Residue replacements in a minibinder against an LpdD-like protein

The target is the LpdD-like chaperone-like domain-containing protein from Oscillospiraceae, possibly a single domain of it.

Target sequence: MEAGSYRVSRSGITLEARAAALDEGLTVTVGGGRSHIGSVAIAQPRPSLRGDGSVSCTCSVWNQPGHKDEAVARPVAERLCRALNTVVVVTAGVHLPGADAAQIEAVERLAEELAEKLLEDQKPAG

Starting binder sequence: QMSYEEAYEEFQRLKARYRRDGDEETLERMRELLVEFLRRFLEEHGLDPDAYVRIVRGSDDVQILLAIFLLFYAAATGNGGFEFVDSD

Folding the sequences together gives this model.
């Protein structure tokens, strides 16, 4: 089992992630600040309802009340699941007490950057 | 048969023990408990547990094991915070 470590930063905020690729899925743990687990997302691939052979997903999400880590866990899980056609488990513990709108937007952009970095590492060469 | 609540309590005890002792036997017991839970819950709902079981068996990261447990425990017991979302 291979593990990868990733770090993305924007506007003074840093997200750190560890990912492990397994035969049947990808697991990703995202941390930042002083949180443990604020959100969990598990995305399962399925054929798109369009019937055209493209991949869509169904995402199961758990949020600890009062936590906003879904802004990280869900989009990362969905993006990776659709792109890789595999089950993806993401846990996010990003603690930003009193975060303003700009900080929340920065976290959302960091989640997108993180997903892109993970996809670059998980793409087969050919 | 252990209830879902009893399984959650046992998992939390094993987690505390593992945090204290770090022994492989305790980690394996956590995996086995989670596998039993997933098989029961997913099969009761007509779903194939195999991919999740393999993820659990392949992981030595307690945070990942706990995350999977928390999500399916919330789904099984109806506790708040759980949501099911289709992307299309």
């Amino acid at each position: 089992m291979e593990a990868g470590s990733y770090r993305v930063s924007r506007s003074g905020i840093t997200l750190e992630a560890r990912a492990a690729a397994l035969d049947e899925g990808l697991t990703v743990t995202v941390g930042g600040g002083r949180s443990h687990i604020g959100s969990v997302a598990i995305a399962q691939p399925r054929p798109s309802l369009r019937g055209d052979g493209s991949v869509s997903c169904t995402c199961s999400v758990w949020n600890q009340p009062g936590h906003k880590d879904e802004a990280v866990a869900r989009p990362v899980a969905e993006r990776l699941c659709r792109a890789l056609n595999t089950v993806v488990v993401v846990t996010a513990g990003v603690h930003l007490p009193g975060a303003d709108a700009a900080q929340i937007e920065a976290v959302e952009r960091l989640a997108e950057e993180l997903a892109e970095k993970l996809l670059e590492d998980q793409k087969p060469a050919g | 048969q252990m209830s879902y609540e009893e399984a959650y309590e046992e998992f939390q005890r094993l987690k505390a023990r593992y945090r204290r002792d770090g022994d492989e036997e305790t980690l394996e017991r956590m995996r086995e408990l989670l596998v039993e839970f997933l098989r029961r819950f997913l099969e009761e709902h007509g779903l194939d547990p195999d991919a999740y079981v393999r993820i659990v068996r392949g992981s030595d990261d307690v945070q990942i094991l706990l995350a999977i447990f928390l999500l399916f425990y919330a789904a099984a017991t109806g506790n708040g915070g759980f949501e099911f979302v289709d992307s299309d």

All structures and changes in binding come from prediction, not measurement.

Round 1 introduces E83K into the starting binder, the initial baseline. E83, on the binder's strand, pairs backbones with target V61 but lies near the similarly charged target E70. The replacement is predicted to be highly advantageous and enters the baseline. K83 keeps the pairing, packs against V61 and forms a salt bridge with E70. Turning repulsion into attraction probably outweighs the nearby positive charge of target R74.

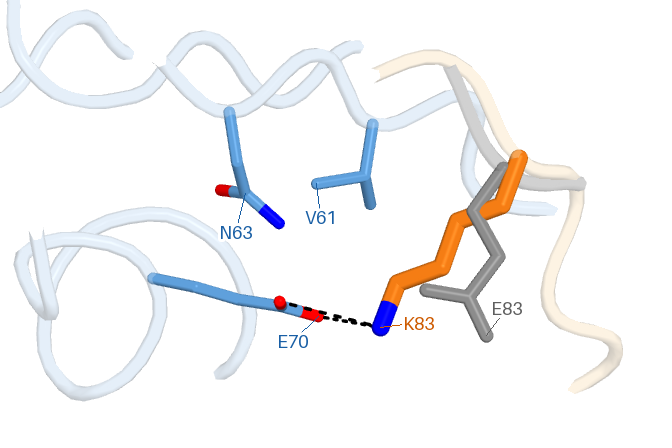
E83K beside target V61, N63 and E70, with the old side chain gray, the new one orange and target residues blue. Each close-up shows one of several predicted models, with close polar atoms joined by dashes; some don't hold up in repeat predictions, and the text doesn't count them.

Round 2 makes G58S in binder helix 3, where glycine grazes target L22. The modelled interaction is essentially unchanged, and the baseline stands. Serine rests against L22, but binder D61 loses a hydrogen bond to target T29, perhaps offsetting the gain.

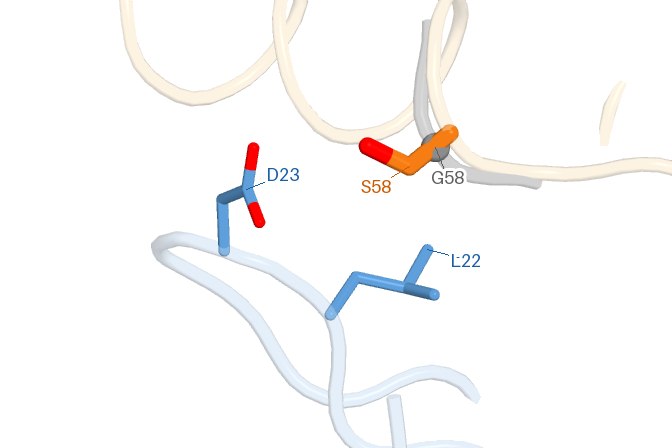
G58S with target L22 and D23.

Round 3 tests D21T+S87D. D21 has no lasting target contact, while S87, in the binder's tail, hydrogen-bonds to target S56, C57 and R82. The pair is expected to help, and both are carried forward. D87 keeps the C57 bonds and forms salt bridges with target R46 and R82. T21 stays out of the interface, so this charge match is the likelier cause, though it is not tested alone.

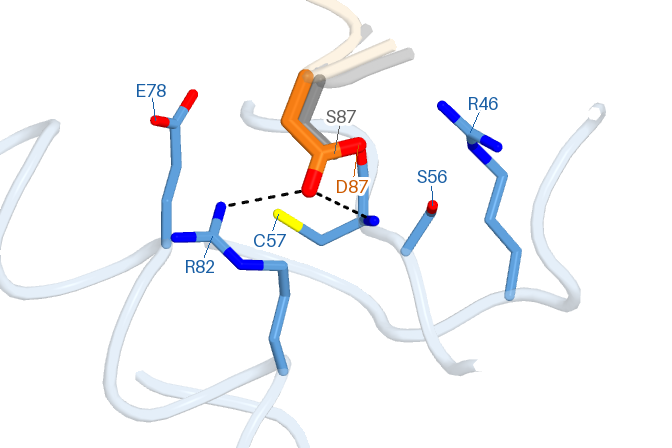
S87D with target R46, S56, C57 and R82.

Round 4 makes D88Q. The terminal aspartate forms a salt bridge with target R46 and hydrogen bonds with target S56 and the L49 backbone. The modelled interaction gets weaker, so D88 stays. Q88 makes only a backbone hydrogen bond to S56, and binder D87 also loses its R46 bridge, suggesting that D88 positions its neighbor.

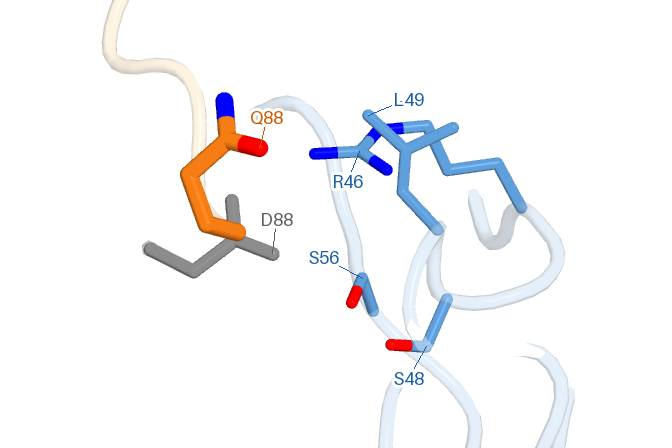
D88Q with target R46, S48, L49 and S56.

Round 5 combines I64M+D86N. I64, in helix 4, packs against target T27 and T29; D86 bridges to target R46 and hydrogen-bonds to target T58. The pair is predicted to be damaging and is dropped. M64 trades T29 for target V89 and T91, while N86 reduces the salt bridge to a hydrogen bond. Either shifted packing or lost charge could be responsible.

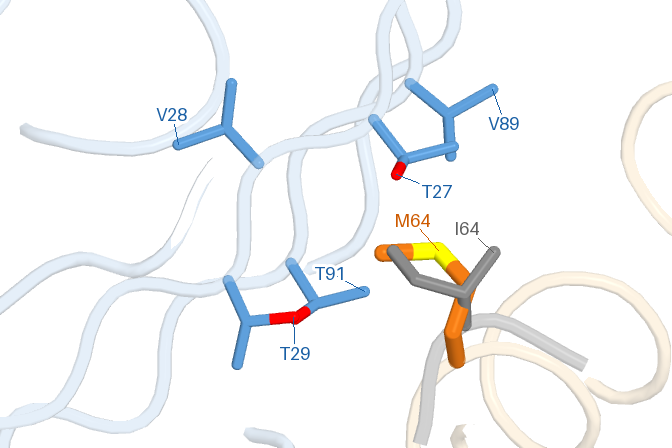
I64M with target T27, T29, V89 and T91.

Round 6 tries D86M+D87E. Both aspartates pair with target R46, and D87 also with target R82. These replacements are expected to hurt and are not kept. M86 merely leans on R46, and E87 turns toward target R74, close to acidic target E78. The loss of the original salt bridges is a plausible cause.

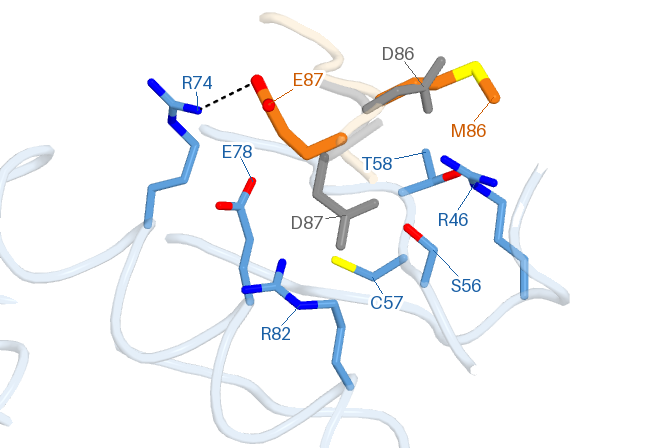
D86M+D87E with target R46, R74, E78 and R82.

Round 7 introduces A67K+D88E. A67, in helix 4, sits against target V40 and T91, while D88 engages target R46, L49 and S56. The modelled interaction gets much weaker, leaving the baseline in place. The binder cannot be placed reliably, so its new contacts are unknown. Lysine may be too large for the alanine's site, but its effect is not isolated.

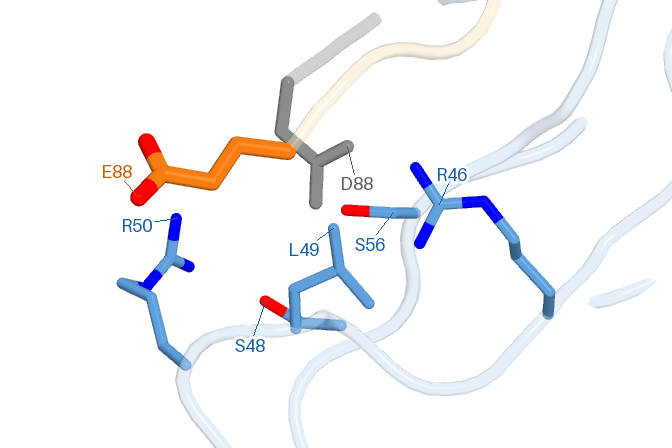
D88E with target R46, S48, L49 and S56.

Round 8 tests I64T+F82Y, at residues touching target T27 and T29, and target S60, respectively. The combination is predicted to be severely damaging and is discarded. T64 retains only T27, Y82 just brushes target S60, V61 and W62, and binder I55 and Q63 also lose packing. Looser contact at either site may contribute.

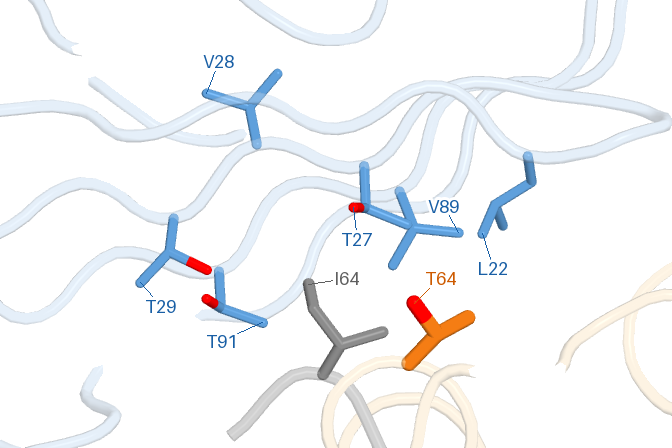
I64T with target L22, T27 and T29.

Round 9 makes A67M+L70F in helix 4. A67 contacts target V40 and T91, and L70 contacts target I37 and W62. The pair is expected to hurt greatly and is set aside. No dependable bound arrangement emerges; the added bulk may prevent the helix from seating.

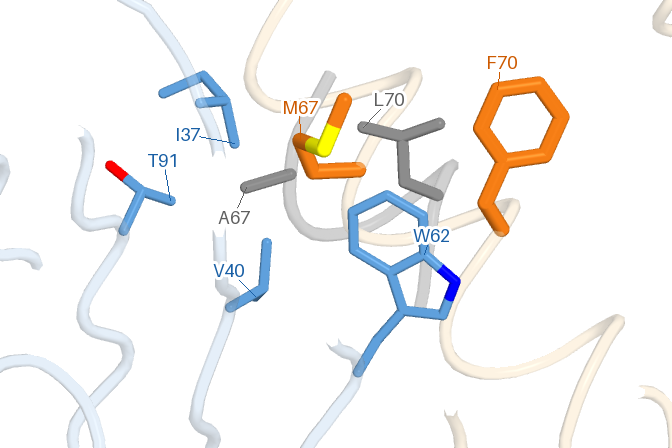
A67M+L70F with target I37, V40, W62 and T91.

Round 10 tries Y52W in helix 3, where tyrosine packs against target I42 and hydrogen-bonds to target Q44. The modelled interaction gets far weaker, and Y52 remains. Tryptophan spreads across target I42, Q44, V87 and V89 without the hydrogen bond. Broader packing apparently cannot replace the tyrosine's fit and polar contact.

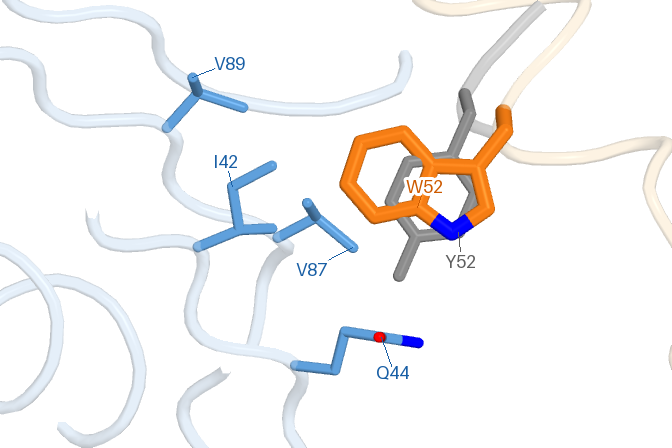
Y52W with target I42, Q44, V87 and V89.

Round 11 introduces A51F at an alanine that skims target V87. It is predicted to be damaging and is rejected. The ring lies against target Q44 and V87, but binder Y52 loses its bond to Q44, which may explain the cost.

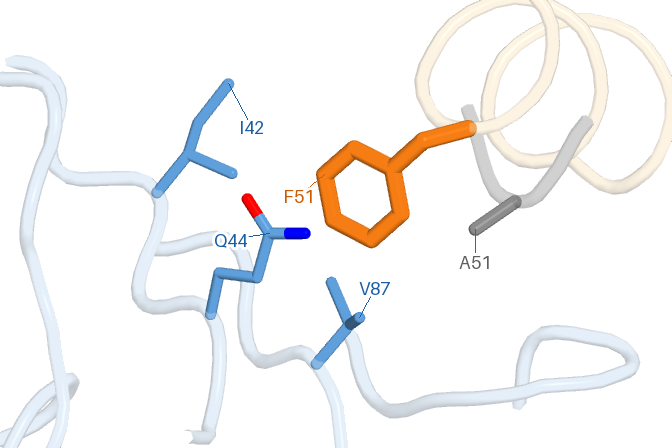
A51F with target I42, Q44 and V87.

Round 12 combines Y52F+F82M, replacing the tyrosine at target I42 and Q44 and the phenylalanine at target S60. The modelled interaction gets weaker, and neither is retained. F52 touches I42 and Q44 but lacks the hydrogen-bonding hydroxyl, while M82 makes only glancing contact. Either loss could matter.

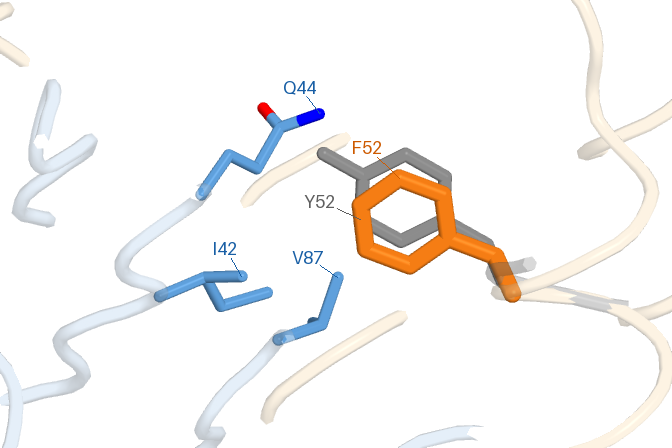
Y52F with target I42, Q44 and V87.

Round 13 makes V85W on the strand, where valine pairs backbones with target C59 and touches target R74. This is expected to hurt badly, so the baseline stands. W85 adds packing on target C59 and V61 and a hydrogen bond to target E70, yet binder L71, K83 and F84 each lose packing they had. The large ring probably disturbs its neighbors.

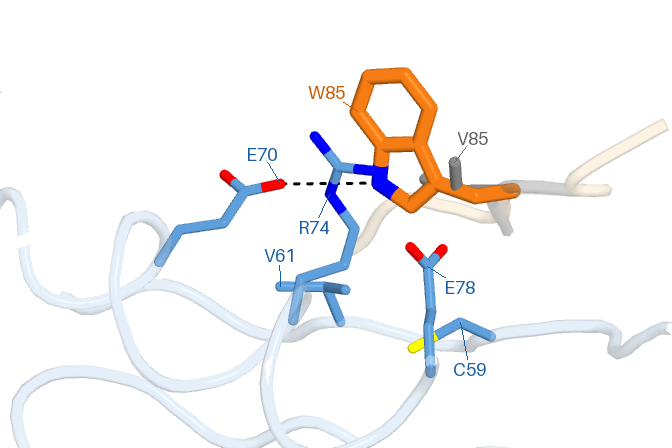
V85W with target C59, V61, E70 and R74.

Round 14 tests A51P, again at the alanine bordering target V87. The modelled interaction gets stronger, and P51 joins the baseline. Proline only grazes target Q44 and V87, so contacts do not explain the gain; it may stiffen the local backbone.

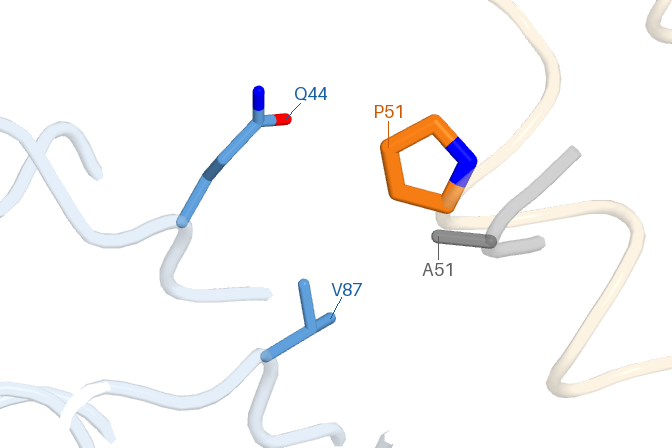
A51P with target Q44 and V87.

Round 15 tries D60I+D88I. Loop residue D60 has no persistent partner, whereas D88 engages target R46, S48, L49 and S56. The pair is predicted to be very damaging and is dropped. I60 also lacks steady contact. I88 makes backbone hydrogen bonds and touches target L49 and R50, but neither it nor binder D87 bridges to R46. That loss likely contributes, although D60I may too.

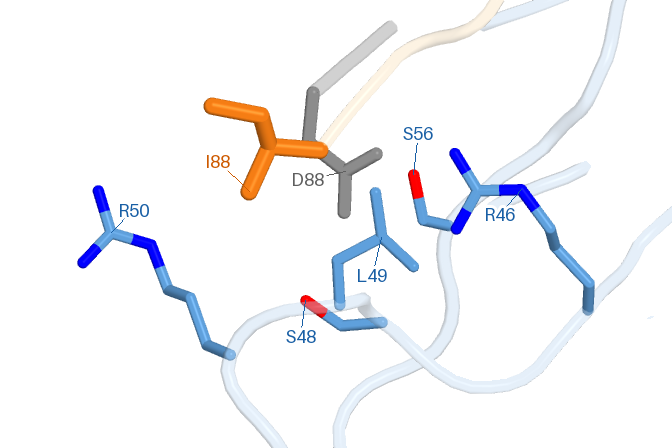
D88I with target R46, L49, R50 and S56.

Round 16 introduces L71V+D88N. L71 nestles among target V40, I42, S60, V61 and W62, while D88 holds target R46 and the nearby loop. The modelled interaction gets weaker, and the baseline is kept. The shorter valine misses V61 and W62, and N88 has no stable contact, so both may share the cost.

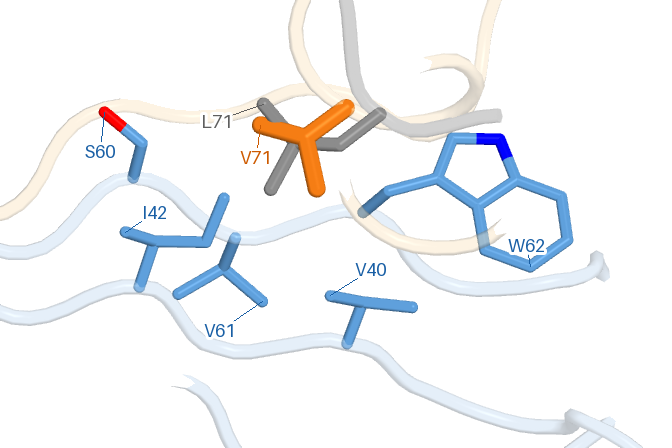
L71V with target V40, I42, S60, V61 and W62.

Round 17 combines A67G+F84R. A67 rests on target V40 and T91, and F84 on target S60. The pair is predicted to be advantageous and is adopted. G67 makes only light contact, while R84 packs against target T58 and hydrogen-bonds to S60. Arginine may suit these hydroxyl-bearing residues, or glycine may ease the helix's fit; their contributions are not separated.

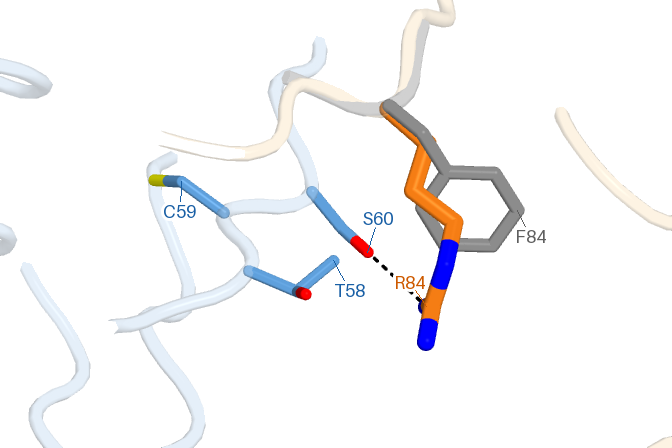
F84R with target T58, C59 and S60.

The best design carries D21T+A51P+A67G+E83K+F84R+S87D. Its modelled interaction is much stronger than that of the start, and its interface is predicted with confidence.

Final binder sequence: QMSYEEAYEEFQRLKARYRRTGDEETLERMRELLVEFLRRFLEEHGLDPDPYVRIVRGSDDVQILLGIFLLFYAAATGNGGFKRVDDD

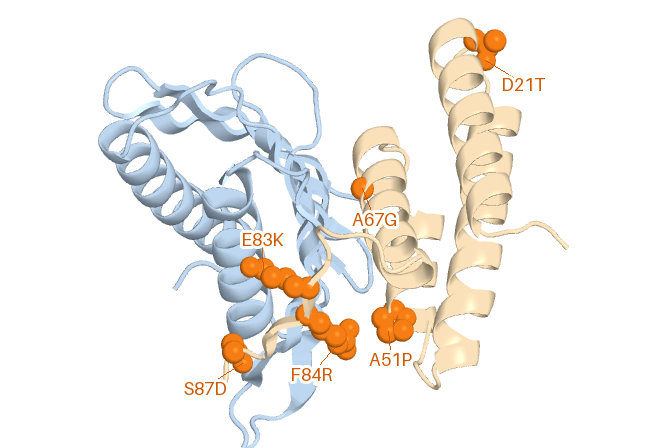
The final complex, with the target pale blue, the binder pale orange and side chains that differ from the start as orange spheres.

The predictions favor a binder whose strand and flanking residues pair backbones with target C57, C59, V61 and N63. Along this segment they favor lysine at binder position 83, facing target E70, and aspartates at 86 to 88 around target R46, with D87 also reaching target R82. The preferred strand keeps F82 and a compact V85, and includes R84, supported only together with G67.

On the binder's helices, the predictions favor hydrophobic I55, I64, L70 and L71 against the target's strands, a tyrosine at 52 beside target I42, proline at 51 and a very small residue at 67. The Y52 hydrogen bond to target Q44 is absent from the final model, so it may not be essential. The predictions argue against larger rings at 51, 52 and 85, even where these add contacts, and against neutralizing the acidic tail. On the evidence of paired replacements only, they also disfavor bulk at 67 and shorter side chains at 64 and 71.